A tryptophan on a beta strand marks the site on this target, a histidine kinase from Alphaproteobacteria. The site also takes in a helical surface of nonpolar side chains bordered by charged ones. All structures and binding effects described here come from computation, not measurement.

Target sequence: MKARDVMTSRVLTIAPEASIEEAIRLMLENRISGLPVVDAGGALVGIVTEGDFLRRAETGTARKRPRWLEFLVGPQNLATDYVRSHGRRVEEVMTRSPVTVDEDAGLDAVVSIMERKRVKRVPVVRDRRVVGIVSRSNLLHALASVSRDLPDAPAGDAEIRTRVMAEIARQPWAPVALVDVVVKDGIVELWGSITESKQGEGLKVLAENTPGVKGVVSHLAWIEPMSGLVISEPDAPPTRKAG

Starting binder, a 94-residue minibinder: GFKKLARKVKKKVKKLMKIKTPESAVEMLKIILEGVREIKKSKKKNSKEAKEVLDIFRKLIQRVVRKFVFDGEENDKAFFEFIHAFLKLRKLLN

Structure prediction before any mutation:
Amino acid sequence: MKARDVMTSRVLTIAPEASIEEAIRLMLENRISGLPVVDAGGALVGIVTEGDFLRRAETGTARKRPRWLEFLVGPQNLATDYVRSHGRRVEEVMTRSPVTVDEDAGLDAVVSIMERKRVKRVPVVRDRRVVGIVSRSNLLHALASVSRDLPDAPAGDAEIRTRVMAEIARQPWAPVALVDVVVKDGIVELWGSITESKQGEGLKVLAENTPGVKGVVSHLAWIEPMSGLVISEPDAPPTRKAG
Amino acid sequence: GFKKLARKVKKKVKKLMKIKTPESAVEMLKIILEGVREIKKSKKKNSKEAKEVLDIFRKLIQRVVRKFVFDGEENDKAFFEFIHAFLKLRKLLN
Repeated sequence: MKARDVMTSRVLTIAPEASIEEAIRLMLENRISGLPVVDAGGALVGIVTEGDFLRRAETGTARKRPRWLEFLVGPQNLATDYVRSHGRRVEEVMTRSPVTVDEDAGLDAVVSIMERKRVKRVPVVRDRRVVGIVSRSNLLHALASVSRDLPDAPAGDAEIRTRVMAEIARQPWAPVALVDVVVKDGIVELWGSITESKQGEGLKVLAENTPGVKGVVSHLAWIEPMSGLVISEPDAPPTRKAG
Repeated sequence: GFKKLARKVKKKVKKLMKIKTPESAVEMLKIILEGVREIKKSKKKNSKEAKEVLDIFRKLIQRVVRKFVFDGEENDKAFFEFIHAFLKLRKLLN
């Protein structure tokens, strides 16, 4: 298992010249707690997190970041005016020279780097470009999302599972290492984690379109990639196959 | 038998789930992984009962991981201890 197999692959980035307000807004709109900072040439130059804003904002508590973020970008606009008037840019607050791993790095190497360098998350690079991020949550969920053969599964259910897993593995947007599929009596159960809501919708449609599928139940959790916090736990009712 | 092991593990995890701290989450994962290790060392590791109990443990691990808060400054040592042990067990599962 390699970094590319467990990473959050669709990573939003921000320019070093961007304002702190823009960074905060992007984080809140997309429910993420941090952004890789990428220059005009596509090179990773830093990482900015909501914790960096707490230290710069001098709010008196670094651990109340969700509340200060709501205050800064809320309808009142008082904190927004403060940030804008001080003209601060992402490059002024970002962590420079972030520790990275190549997309082909083994999971053991990723864990070793995170432990040795004392970092909670590591950008994944290919050809000097950011292609993903690995967090503690990615590691835990990838390890917990172990695919296994079902004992004595009916041949039809086993064939459906094989087709669904193969199709998931073909999709560049699908977090195949974080997702497990269980099929019982033609009902597909999706287990594991996603890092953006579109992945959940895509996995559901993919499973529904697989021949022999009678319905789909999602048990996927939506996990924020930088913090590892659960954004939503799925409780969707079973889905019938159209048709 | 393995059903008794599953009941013991479920009971311990359920009790710790009420505490809702990073320390309790790591402890729950260690208890489940020890249960997995006991099954994998057995002569009956490939039996139908063993496979059913391993599936129960897999589902328990996923429940614990979903509730674990990973953004805390505490428990770095416990986190990496768990990850290294789990990587070793994963090699045994493959």

The binder meets the target with its third and fourth helices. Mutations are always in the binder, and the target's residues are labelled as such. Each mutant is built on, and compared with, the best design so far.

## Mutant 1

Q: How does V65->L/R66->K/F80->N alter the way the binder recognises the target?

A: Predicted recognition worsens, so the starting design stays. Originally, V65 nestles against target L140, H141 and A144, R66 hydrogen-bonds to the target backbone at G192 and H219, and F80 covers target V111, M114 and E115. The mutant cannot be placed reliably on the target, so its contacts are unknown and no single mutation can be blamed.

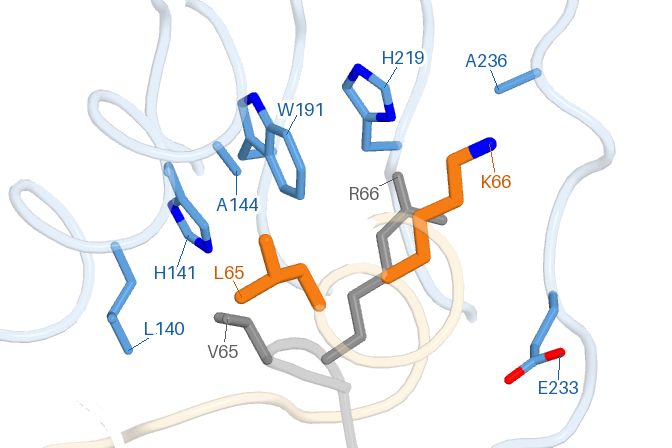
R66->K and V65->L near target L140, H141, W191 and H219, with old side chains gray, new ones orange and target residues blue. Dashes in these pictures mark polar contacts in a single prediction; some don't hold up in repeat predictions, and the text doesn't count them.

## Mutant 2

Q: True or false: relative to the best design so far, F80->Y/I83->V would favor binding.

A: False; predicted binding is unaffected, and neither mutation is kept. On helix 4, Y80 hydrogen-bonds to the backbone of target M114 and E115, while the shorter V83 holds target V111 but loses target L140 and L143. A gain may be offsetting a loss.

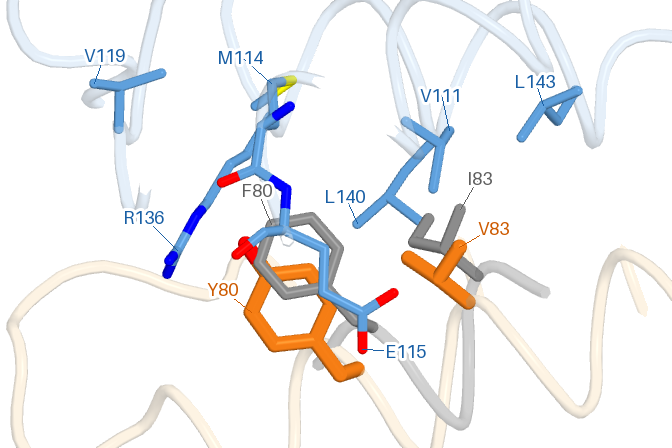
F80->Y and I83->V among target V111, M114, E115, L140 and L143.

## Mutant 3

Q: Is K48->L/E73->Y expected to increase affinity for the target?

A: No; little change is expected, and the pair is dropped. On helix 3, leucine cannot keep K48's salt bridge to target D152. E73 only grazes target K120, whereas Y73 makes a backbone hydrogen bond to target R136 in a different pose. Such a bond does not require tyrosine.

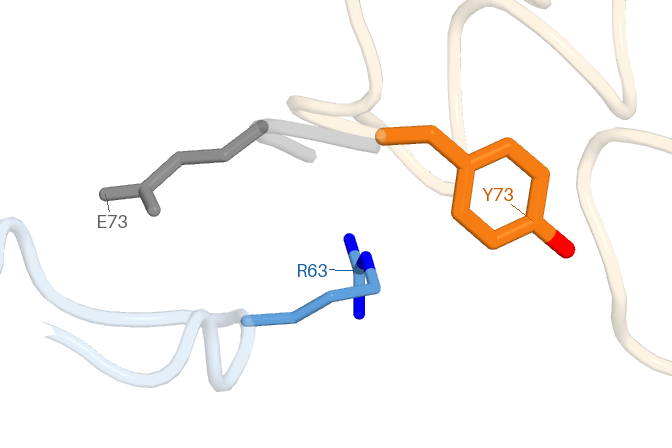
E73->Y near target R63, with the old binder laid onto the new pose.

## Mutant 4

Q: Quick question: does E52->G/F68->L make the binder bind better?

A: No, modelled binding stays about the same, and the starting design remains. Neither helix 3 position has a lasting target contact before or after, which probably explains the indifference.

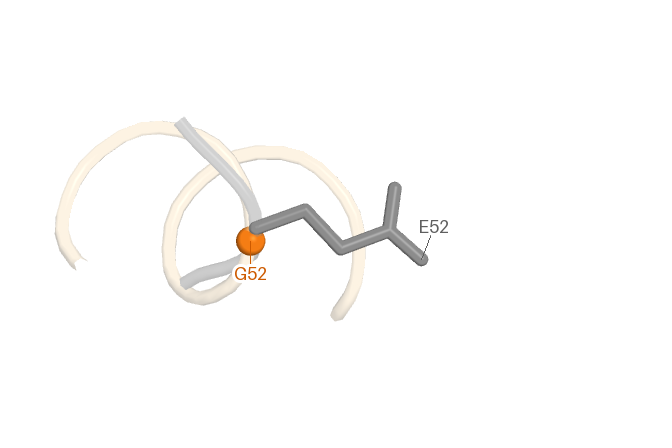
E52->G, with the old binder laid onto the new pose and no target residue close enough to draw.

## Mutant 5

Q: Does R66->N/D71->L/F86->L impair binding to the target?

A: No, it greatly improves predicted binding, and all three mutations are carried forward. N66 keeps the hydrogen bond to the target's G192 backbone, gives up target H219 and lies against target A221 and I223. L71 only skims a target loop, as D71 does. On helix 4, L86 touches target L140 and L143, where F86 touches target L143 and A144.

The pose shifts, bringing R58 to target V146, F70 to target I223 and E73 into a backbone hydrogen bond with target R136. Smaller side chains at 66 and 86 may let the helices settle better, though no mutation is tested alone.

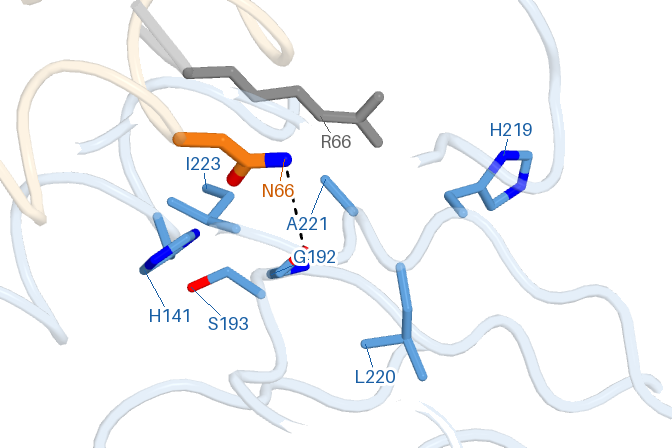
R66->N beside target G192, H219, A221 and I223.

## Mutant 6

Q: Does K20->R/N94->Q make this a better binder?

A: No, it is predicted to be much the same, and is set aside. Both loop mutations preserve their chemistry. Position 20 trades contact with target L229 for a brush with target E233, and position 94 loses only faint contacts.

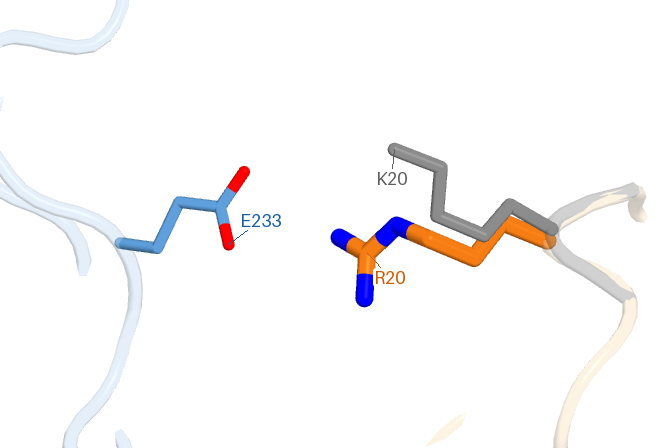
K20->R near target E233, with the old binder laid onto the new pose.

## Mutant 7

Q: How does K10->D/E74->N/L86->F alter recognition of the target?

A: Computed recognition worsens, and the mutant is discarded. Position 10 hardly reaches the target in either form. Neutral N74 escapes a like charge at target E50 but loses the salt bridge to target K120. F86 keeps target L143 without reaching target L140, and the shifted pose separates Q62 from target W191. This fits a preference for leucine at 86, although the lost salt bridge could also be responsible.

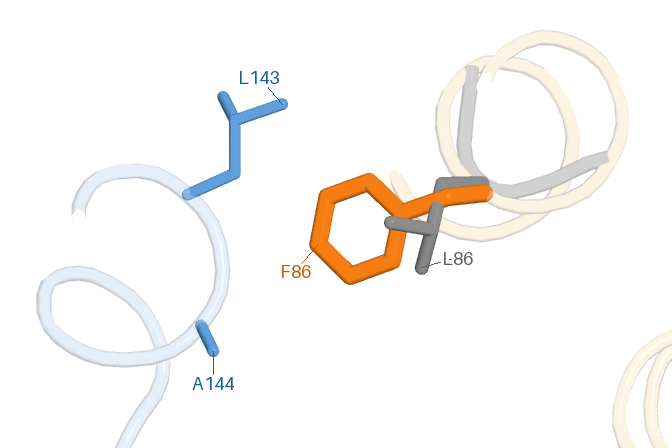
L86->F near target L143 and A144, with the old binder laid onto the new pose.

## Mutant 8

Q: True or false: relative to the best design so far, R63->F/L93->A would favor binding.

A: False; predicted binding is about equal, so nothing is kept. Position 63 exchanges a salt bridge to target E233 for contact with target W191, while the small A93 loosens its hold on target V146. The new aromatic contact may simply replace what is lost.

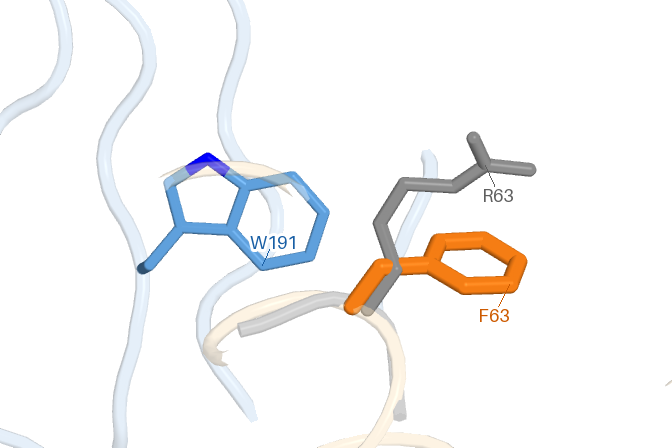
R63->F beside target W191, with the old binder laid onto the new pose.

## Mutant 9

Q: Is R58->K/K91->E expected to increase affinity?

A: No; no real change is expected, and the pair is left behind. K58 retains arginine's charge and its contact with target V146, adding target S147. Position 91 has no consistent partner with either charge. Elsewhere, a shifted pose both makes and breaks contacts.

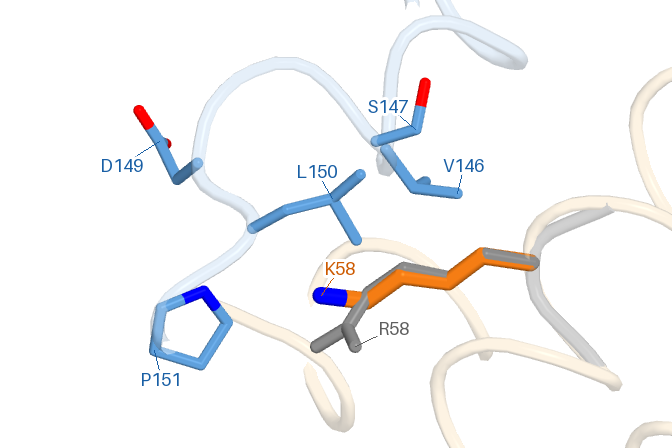
R58->K near target V146 and S147, with the old binder laid onto the new pose.

## Mutant 10

Q: Quick question: does V69->K/F79->Y make the binder bind better?

A: No, computed binding holds about level, and neither mutation is adopted. V69 has only glancing contacts, whereas the longer K69 reaches target V230. Y79 preserves the ring's contacts with target R136 and L140 and adds a hydrogen bond to the former's backbone. Hydrogen bonds lost at binder N66 and E73 may cancel these gains.

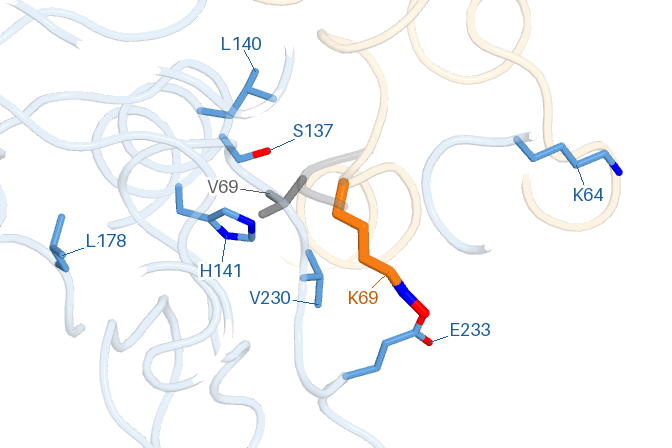
V69->K among target S137, L140, H141 and V230.

## Mutant 11

Q: Does K59->E/F82->W impair binding?

A: No, predicted binding improves, making this the best design so far. K59 has no stable partner, but E59 lies against target R148 and W191. Its negative charge plausibly suits that arginine, despite nearby target E189. As the pose shifts, binder R58 and Q62 also engage target R148. Either ring at 82 rests on target L140, so E59 is the likelier contributor, though this is an inference.

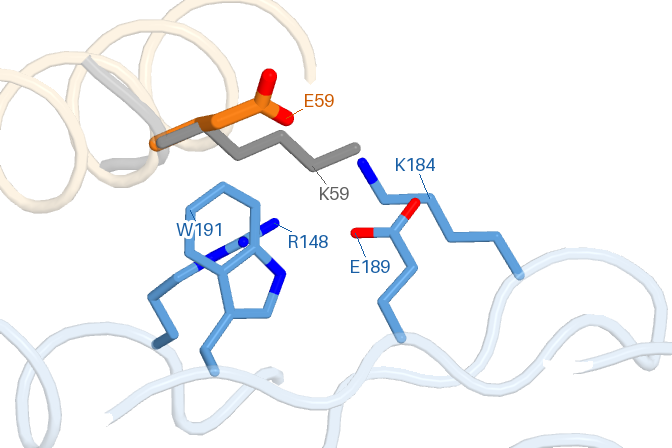
K59->E among target R148, K184, E189 and W191, with the old binder laid onto the new pose.

## Mutant 12

Q: Does Q62->V/N75->D/L87->M make this a better binder?

A: No, it is modelled as no different, and is not kept. V62 forfeits the hydrogen bond to target R148 but stays on target W191 and adds target H219 and P234, perhaps an even trade. Loop position 75 still only brushes target R136, and M87 takes over leucine's nonpolar contact with target L143.

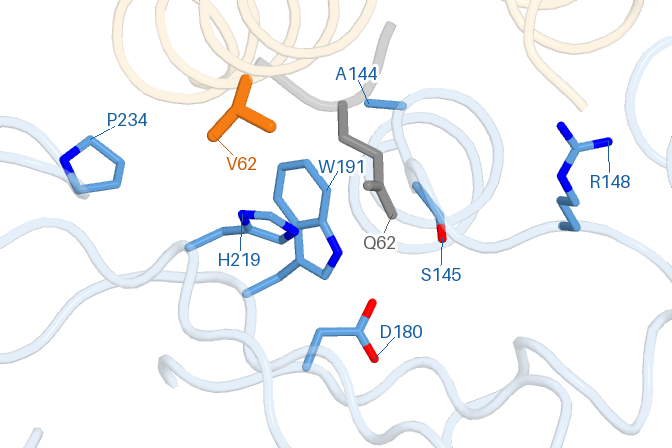
Q62->V near target R148, W191, H219 and P234.

## Mutant 13

Q: How does Q62->M/G72->L alter recognition of the target?

A: Predicted recognition improves, and both mutations are carried forward. M62 gives up the hydrogen bond to target R148 and lies along target S145 and W191. G72 scarcely meets target R136, whereas L72 supplies a side chain that reaches target L140. Binder F70, F80 and I83 also gain nonpolar partners. Greater hydrophobic burial is a reasonable explanation, but the credit cannot be divided.

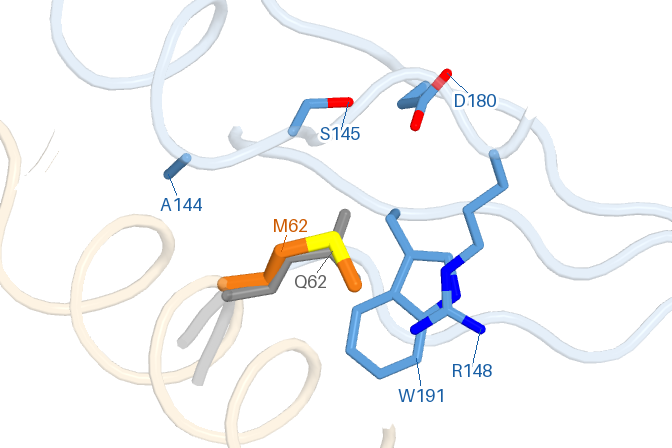
Q62->M beside target S145, R148 and W191.

## Mutant 14

Q: True or false: relative to the best design so far, E73->Q/F80->L would favor binding.

A: False; it is predicted to disfavor binding, and is dropped. Q73 keeps its contacts with target R136 but loses the hydrogen bond to target S137. L80 touches target E115 without reaching target M114, and in the shifted pose binder H84 loses its hydrogen bond to target E115. Leucine may cover this patch less well than a ring, though Q73 could share the blame.

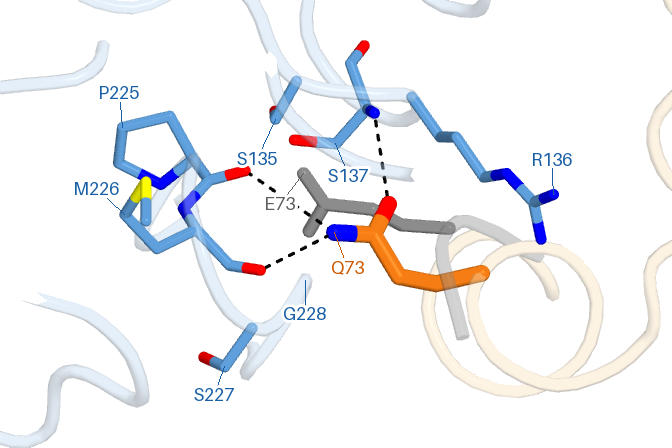
E73->Q beside target S135, R136 and S137.

## Mutant 15

Q: Is R63->L/R90->I expected to increase affinity?

A: No; a decrease is expected, so neither is kept. R63 now leans on target W191, a contact L63 cannot maintain. On helix 4, I90 keeps target L143 but exchanges target M1 for target D149 and L150. Since phenylalanine at 63 is tolerated in mutant 8, a flat group that reaches the tryptophan may matter. Placing nonpolar isoleucine beside an aspartate may also be costly.

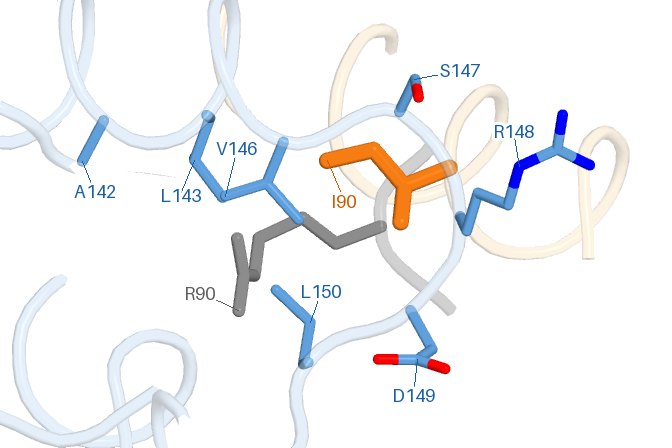
R90->I near target L143, D149 and L150.

## Mutant 16

Q: Quick question: does V69->E/F80->E make the binder bind better?

A: No, it is predicted to bind worse, and is discarded. V69 simply touches target S137, while E69 hydrogen-bonds to target S137 and H141. E80, however, loses target M114 and puts a negative charge beside target E115. Repulsion and lost nonpolar contact plausibly outweigh the new bonds, and partly burying E69 could carry its own cost.

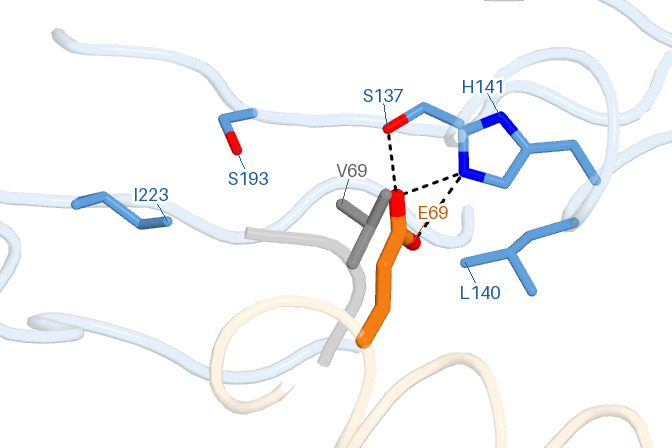
V69->E among target S137, L140 and H141.

## Mutant 17

Q: Does K67->Q/W82->F impair binding?

A: No, modelled binding improves, and both mutations are kept. K67 only grazes target A221 and I223, whereas Q67 settles against target V230. The restored F82 sits on target L140, which W82 by now hardly reaches, and E74 gains a salt bridge to target K120. A neutral residue and a smaller ring may suit these nonpolar neighbours better, but their effects are not separated.

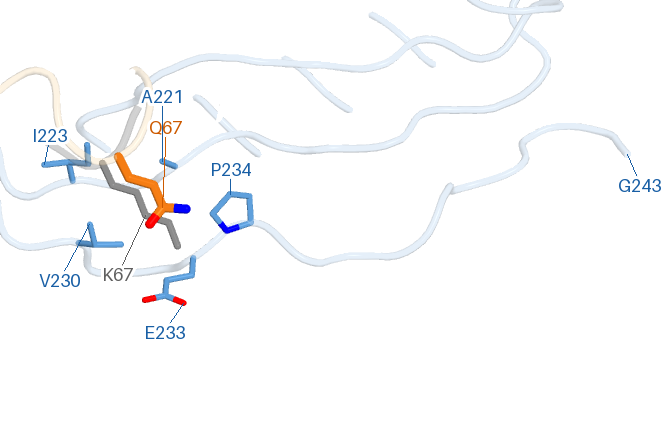
K67->Q near target A221, I223 and V230.

## Mutant 18

Q: Does V65->T/N66->S make this a better binder?

A: No, predicted binding is much the same, and the best design so far stands. Both positions lose target H141. Yet T65, shaped like valine, keeps target L140 and A144, and S66 retains contact with target G192 and a backbone hydrogen bond to target S193. Compact size may matter more here than touching the histidine.

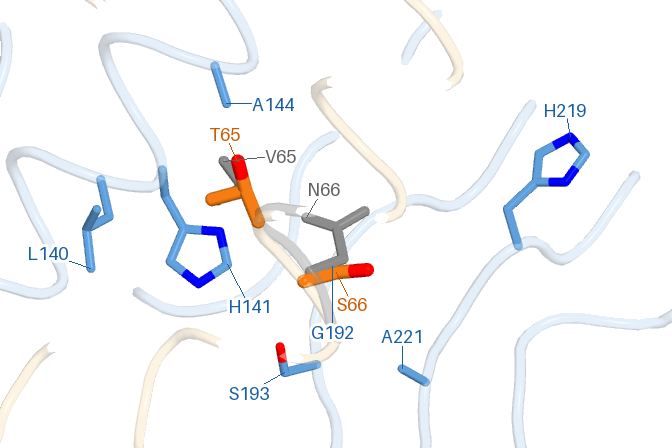
N66->S and V65->T among target L140, H141, A144, G192 and S193.

## The overall best design

Mutant 17 is the best overall, with far better predicted binding than the start. It carries K59->E/Q62->M/N66 in place of R66, together with K67->Q/D71->L/G72->L/F86->L, and position 82 is back to phenylalanine.

Final sequence: GFKKLARKVKKKVKKLMKIKTPESAVEMLKIILEGVREIKKSKKKNSKEAKEVLDIFRELIMRVVNQFVFLLEENDKAFFEFIHALLKLRKLLN

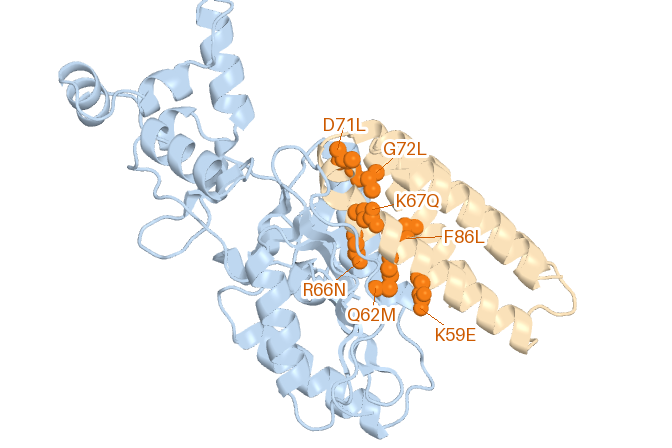
The whole final complex, with the target pale blue, the binder pale orange and side chains that differ from the start as orange spheres.

## What this target wants

The predictions favor a nonpolar centre over target L140, L143 and A144, supplied by binder I61, V65, V69, L72, F79, F82, I83, L86 and L87. Because mutations come in groups, individual preferences are inferred: leucine at 72 and 86, a valine-sized residue at 65, and an aromatic ring at 80 against target M114 and E115.

Around target W191, the favored arrangement has methionine at binder position 62, a flat-ended side chain at 63, and glutamate at 59, which forms salt bridges to target R148 and K184. A small polar residue at 66 suits target G192 and S193, while neutral Q67 and aromatic F70 meet target V230 and I223 respectively. At the rim, the binder's acidic E73, E74 and D76 pair with target S137, K120 and R136 in that order.

The predictions argue against replacing the ring at binder position 80, particularly with an acid facing target E115. They also suggest avoiding phenylalanine at 86, leucine at 63 and amides in place of the acids at 73 and 74. Extra hydrogen bonds bring no predicted gain in these mutants when they come at the expense of nonpolar contact at 80 or 83.